Researcher: This site asks a binder to satisfy the backbone of an exposed strand carrying aspartates, right beside a helix rich in arginines. The target is an ABC-type transport auxiliary lipoprotein component domain-containing protein from Betaproteobacteria, and the design is a 76-residue minibinder.

Target sequence: MKRRHILTCAGAVPLLLAGCASTQVPTRWYELKSEPPEAVPSPRPGDGSVWELSGRLPLPGTLERDTLVVSSGAAGVLPLLGHRWVVPLRDSIPQRLAGDLALLRGEGLVWLSPAPAGVVVARRLRVAIDTLVADEARQTLRLRARWWFTDTAAAATQPPSSGQADIDIALSGPSTDELAAAHRLALWRLARRISGAS

Starting binder: SREAEARALYRRFIRRARRRFGFRWGLSLDFANGEVEAEPTTPPPSASASAEERADYRAFLELHREFLRELREIMQ

Modelled complex:
């Protein structure tokens, strides 16, 4: 490259070198948007009790990866190379659920642990995600989750409230962007389920 | 299981709807507390929609009603 005479003799060489350099595949990044994917209903009247959501959610191993994945057959999982979550789902799912529940219950009534100093927590919520995956045909995404409240001292003598959700979402299109959006919609619908049952 | 049959029916419905109407209208399926619910994920056509689009939506609603009938039979 120090000798310009070689470059003039190999006019296609710069294009070939550029072609070789272009073997890198650009990464596309996705996030669970903070804004809810559907219209937010008016908060239902409640007792004004404050919930604290545990930030430690059990997740299936497929969600511990930074790539988006789809299921394949009975046991297979296909990572979507070049399609990644900008924030690990282990961190973003609790944030989205706490935000969604706060929108559904009322501002200041749901906090991701720890709640601010001076806030009196009436109930502690735990959520476990058992399944959150679409099939490789990208027809539907399935969410299976369980949720339960753990006692404060005042509630120690009562059985904890608990529930489960098993939700299928039809994807809104064939792209990976719509796959990511389906994850967001499923989590919003889970928040609605938790809010409505409690 | 009944839930597995219901999901197979739901996936067939979604394929049929996509062949006829594309991605214009969608549905979620939710198994809750021994019941099953189906909820739209898309709004109905706007008031300014063409007569063709409104007729297509009526055809979608007929397909949706057929799906709900079959779903109820599975879940009995």

Modeller: All structures and outcomes here are computed predictions, not measurements. The binder's first strand pairs with the target's Asp166, Asp168 and Ala170. Its first helix lies against the target's Gln139 to Arg142, and its second strand faces the target's helix. Each mutant is made from, and compared with, the best design so far, the template.

Researcher: Binder Leu27 and Leu29 make backbone hydrogen bonds with target Ala170 and Asp168, respectively. Any binding benefit from Leu27Met with Leu29Ile?

Modeller: None, the pair is a predicted liability. The backbone bonds persist and Ile29 rests against target Asp168, while binder Arg15 loses its packing with target Gln139. These contacts don't explain the decline, and neither change can be blamed alone.

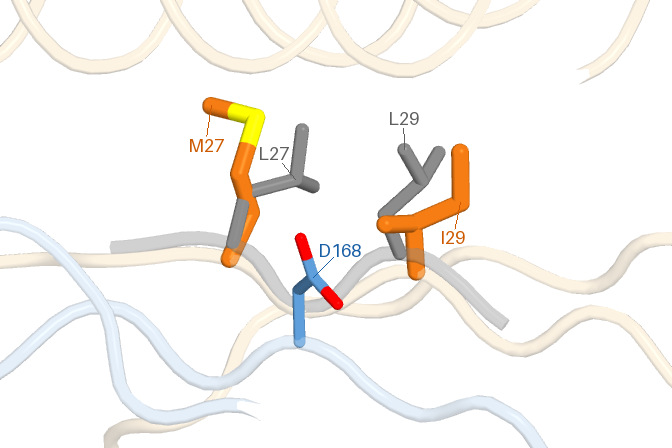
Leu27Met and Leu29Ile near target Asp168, with old side chains gray, new ones orange and target residues blue. Throughout, dashed lines are the polar contacts of just the one model drawn; a bond that most other predictions lack is treated as absent in the text.

Researcher: Binder Glu39 forms salt bridges with target Arg189 and Arg192. Is binding worse or better with Glu39His?

Modeller: Worse, by prediction. His39 only grazes Arg189. A mostly neutral histidine probably cannot replace the carboxylate, even though binder Glu37 picks up a salt bridge to target Arg193.

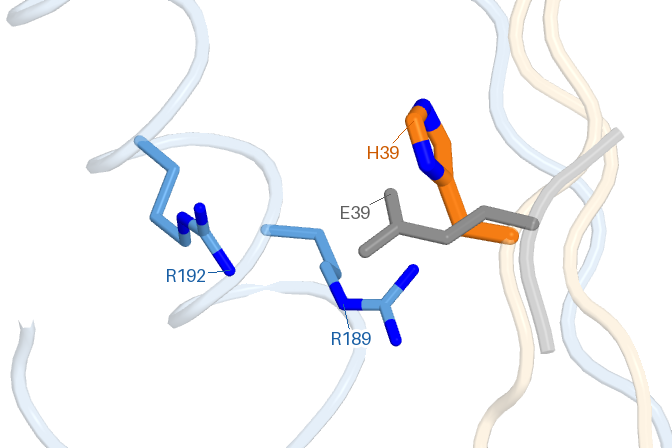
Glu39His beside target Arg189 and Arg192.

Researcher: Binder Tyr10 lies against target Thr140 and Asp168 and hydrogen-bonds to the backbone of Ala170. Does Tyr10Phe enhance binding?

Modeller: No, predicted binding is about the same, so the template keeps tyrosine. Phenylalanine preserves the packing without the hydrogen bond, suggesting that the ring matters more than the hydroxyl.

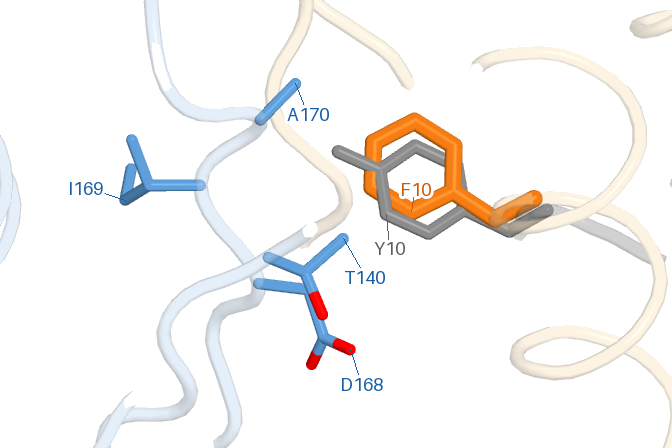
Tyr10Phe with target Thr140, Asp168 and Ala170.

Researcher: Binder Arg7 forms salt bridges with target Asp166 and Asp168, but also touches the like-charged Arg142. Take Arg7Tyr together with Tyr10Asp, at the ring we just discussed: gain, loss, or wash?

Modeller: A large predicted loss, with no reliable bound arrangement. Removing the salt bridges could hurt, as could trading a ring for a negative charge near target Asp168. This mutant cannot separate those effects.

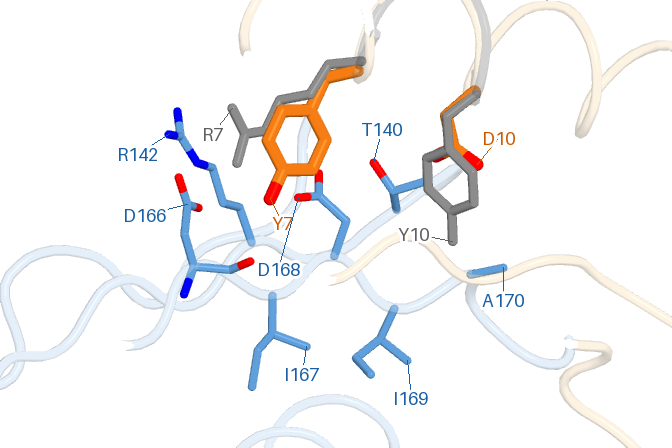
Arg7Tyr and Tyr10Asp laid onto the template's pose, near target Thr140, Arg142, Asp166 and Asp168.

Researcher: Binder Glu37, on the second strand, has no lasting target contact in the template. Does Glu37Ser bring any benefit?

Modeller: No benefit and no harm is predicted, and it isn't adopted here. Serine merely brushes target Arg193, so the position seems to contribute little in this template.

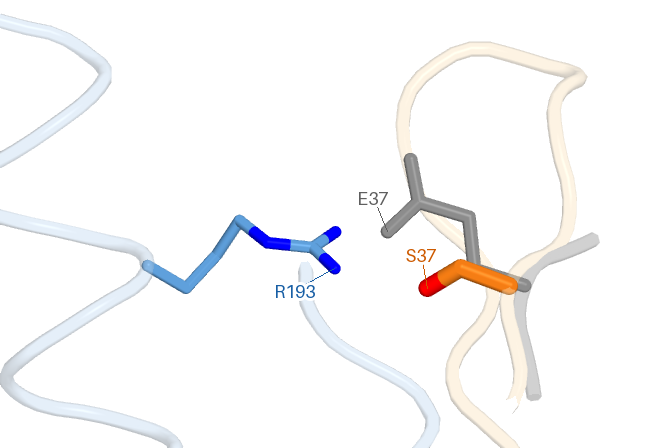
Glu37Ser near target Arg193.

Researcher: Binder Phe23 sits in a loop against the target's Ser172, Gly173 and Pro174. Is binding worse or better with Phe23Tyr?

Modeller: Better in the prediction, and this becomes the template. Tyr23 covers the same residues, and binder Arg7 gains packing against target Asp168. A hydroxyl may suit this polar loop, but it shows no new hydrogen bond in this mutant, so the reason is unclear.

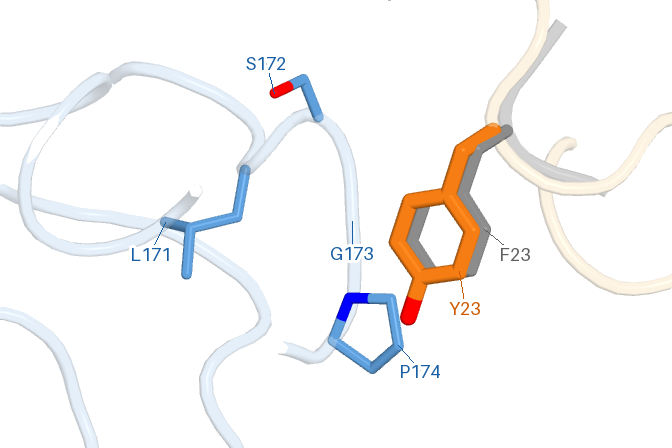
Phe23Tyr against target Leu171, Ser172, Gly173 and Pro174.

Researcher: On the pairing strand, binder Asp30 touches target Ile167 and forms a salt bridge with Arg193. Does Asp30Glu enhance binding?

Modeller: Yes, it enhances predicted binding and is carried forward. Glu30 keeps those contacts, adds a salt bridge to target Arg189 and lies against both arginines, probably thanks to its extra methylene. Nearby, binder Ala32 meets target Ala165, and binder Asn33 extends the backbone pairing to target Gln164. Binder Arg15 loses its packing with target Gln139.

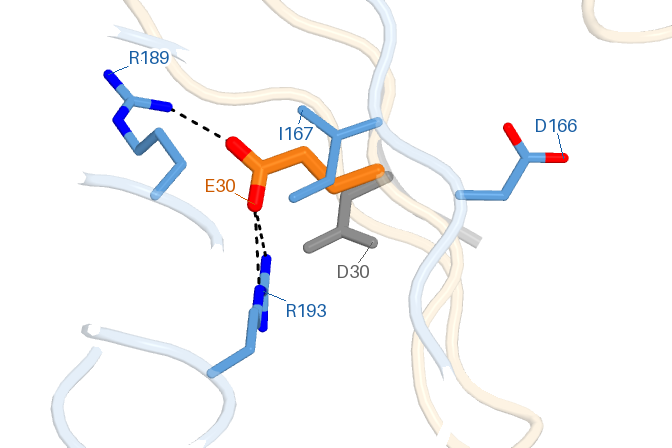
Asp30Glu with target Ile167, Arg189 and Arg193.

Researcher: Binder Phe31 pairs with the backbone of target Asp166 and rests against that residue, while binder Tyr10 still covers target Thr140 and Asp168. Quick check on Tyr10Arg with Phe31Val: gain, loss, or wash?

Modeller: A large computed loss, and the binder can no longer be placed with confidence. Both mutants lacking a ring at binder position 10 fare badly, which hints that it matters, but each carries a second change.

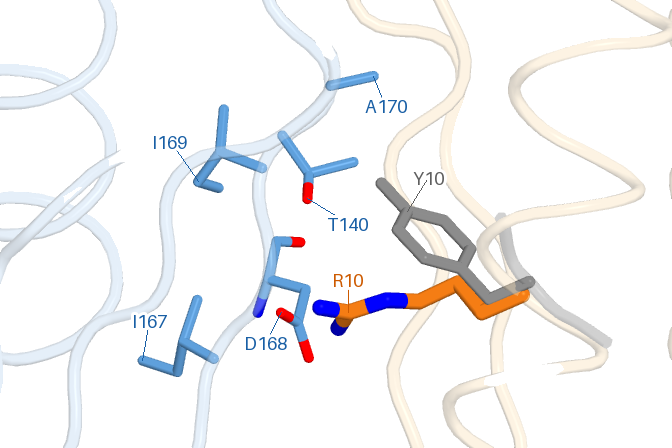
Tyr10Arg laid onto the template's pose, near target Thr140, Asp168 and Ala170.

Researcher: Binder Arg15, on the first helix, now only skims target Gln139, and binder Phe31 remains against target Asp166. Any benefit from Arg15Gln with Phe31Ile?

Modeller: Neither benefit nor harm is expected, so the template stands. Gln15 packs and hydrogen-bonds with Gln139, while Ile31 keeps the backbone bond to Asp166 but loses the packing. The effects may be small, or may cancel.

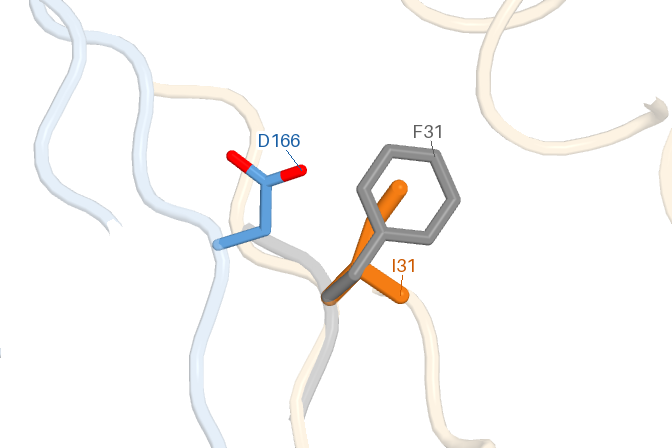
Phe31Ile beside target Asp166.

Researcher: Binder Thr41, in a loop, touches target Leu185. Worse or better with Thr41Val?

Modeller: Neither, as modelled, and threonine stays. The similarly shaped valine keeps that contact and also reaches target Ile169. Binder Ile14 and Arg18 lose packing with target Ala170 and Gln139, respectively, perhaps offsetting any gain.

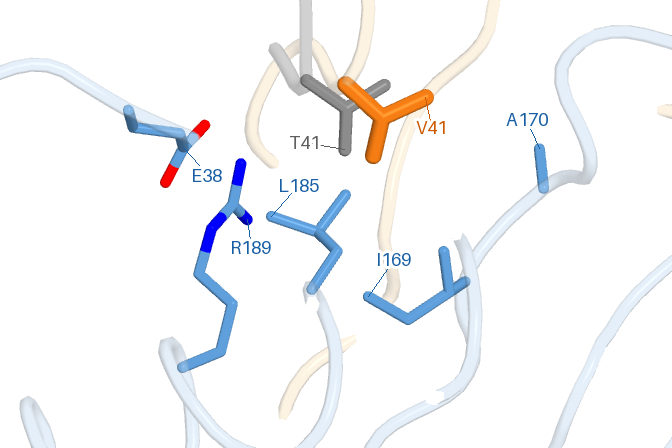
Thr41Val near target Ile169, Leu185 and Arg189.

Researcher: Binder Ser28, on the pairing strand, hydrogen-bonds to target Arg189. Does Ser28Lys enhance binding?

Modeller: No, it sharply reduces predicted binding, and no dependable pose emerges. A long, positive side chain probably crowds the interface and repels that arginine.

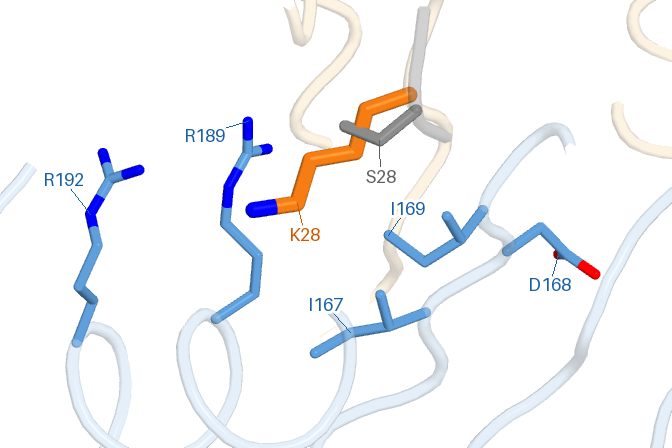
Ser28Lys laid onto the template's pose, near target Ile169, Arg189 and Arg192.

Researcher: Back to binder Phe31, with its backbone bond and packing at target Asp166. Is Phe31Met a gain, a loss, or a wash?

Modeller: A predicted wash, so phenylalanine remains. Methionine keeps both interactions. Together with the isoleucine mutant, this suggests that the position doesn't require an aromatic ring.

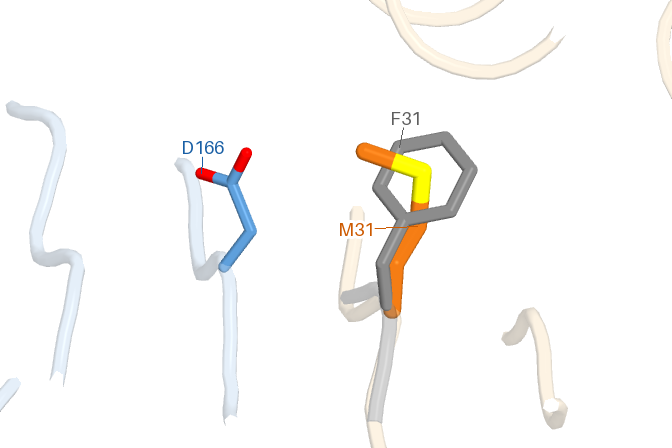
Phe31Met beside target Asp166.

Researcher: Binder Arg18, on the first helix, touches target Gln139 and hydrogen-bonds to the backbones of Gln139 and Leu171. Binder Glu37 now has a salt bridge to target Arg193. Any benefit from Arg18Ile with Glu37Ser?

Modeller: Yes, a predicted benefit, and both changes enter the template. Ile18 gives up the hydrogen bonds but stays against Gln139, and Ser37 hydrogen-bonds to Arg193. Binder Ile14 and Arg15 also settle against Gln139, and binder Tyr23 gains a hydrogen bond to the backbone of target Arg138. Isoleucine may let the helix fit that loop more closely. However, Glu37Ser alone was neutral on an earlier template with different contacts, so the credit remains uncertain.

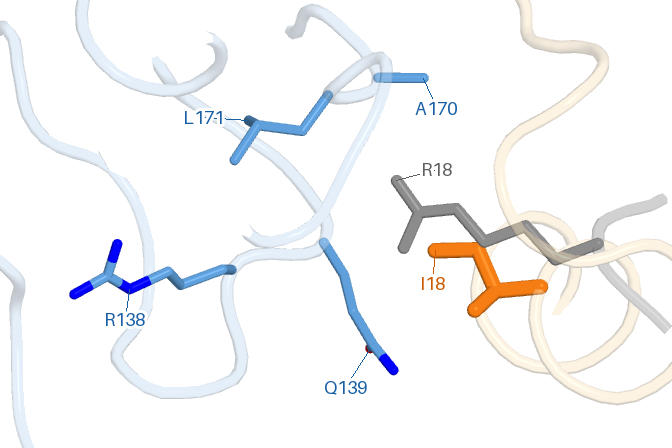
Arg18Ile with target Arg138, Gln139, Ala170 and Leu171.

Researcher: Binder Leu29 meets target Asp168 through backbone pairing. Is binding worse or better with Leu29Tyr?

Modeller: It is predicted to be worse, so leucine stays. The backbone bond survives, and the contacts offer no explanation. The bulkier ring might fit the binder's own fold less well.

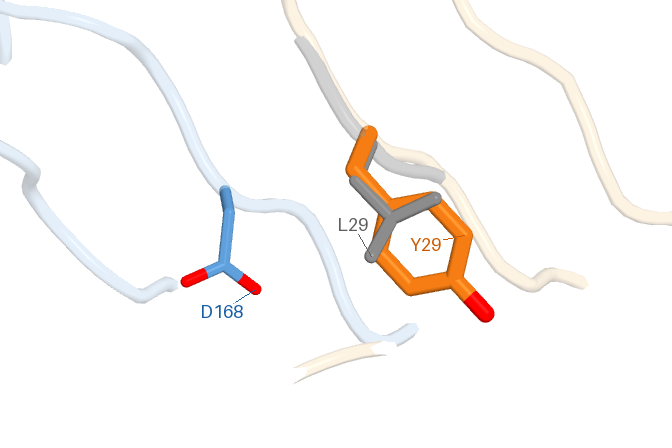
Leu29Tyr near target Asp168.

Researcher: Binder Glu30 touches target Ile167 and forms salt bridges with Arg189 and Arg193. Does Glu30Lys enhance binding?

Modeller: No, predicted binding falls steeply, leaving no trustworthy pose. Reversing the charge probably turns attraction to those arginines into repulsion. With aspartate workable and glutamate better, this position appears to need negative charge first and reach second.

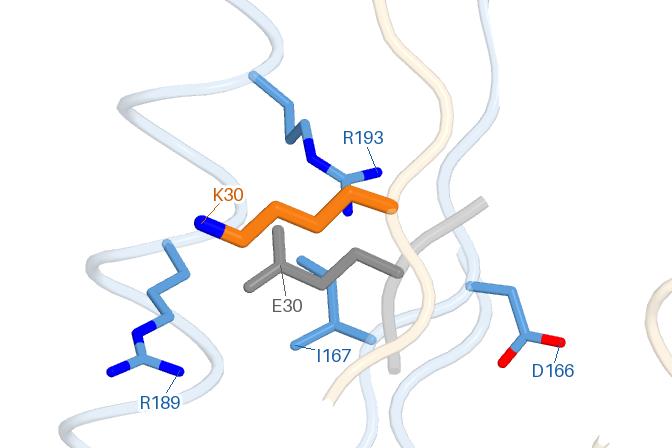
Glu30Lys with target Ile167, Arg189 and Arg193.

Researcher: Which design comes out best overall?

Modeller: The one carrying Arg18Ile, Phe23Tyr, Asp30Glu and Glu37Ser. It is predicted to be far better than the start, with a confidently modelled interface.

Final binder: SREAEARALYRRFIRRAIRRFGYRWGLSLEFANGEVSAEPTTPPPSASASAEERADYRAFLELHREFLRELREIMQ

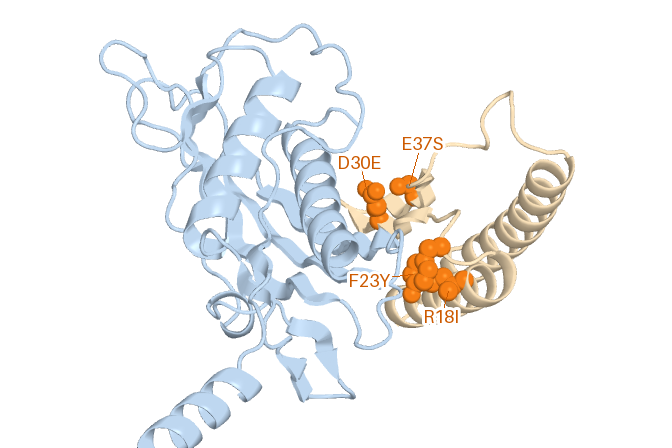
The whole final complex, with the target pale blue, the binder pale orange and side chains that differ from the start as orange spheres.

Researcher: What does this target want from a binder?

Modeller: The predictions favor backbone pairing from binder positions 27 to 33 along the target's Gln164 to Ala170, with acidic side chains facing the target's Arg189, Arg192 and Arg193. That means glutamate at binder positions 30 and 39, with a small polar serine at 28 and leucine retained at 29.

On the binder's helix, they favor keeping Arg7 near target Asp168 and a ring at position 10, though the evidence against replacing them comes from paired changes. Binder Tyr23 suits the target's loops, and Ile18 is favored in combination with Ser37. Binder positions 31 and 41 tolerate some hydrophobic alternatives.

Above all, the predictions argue against lysine at binder positions 28 or 30, beside the target's arginines. They also disfavor histidine in place of the acid at 39, and tyrosine at 29.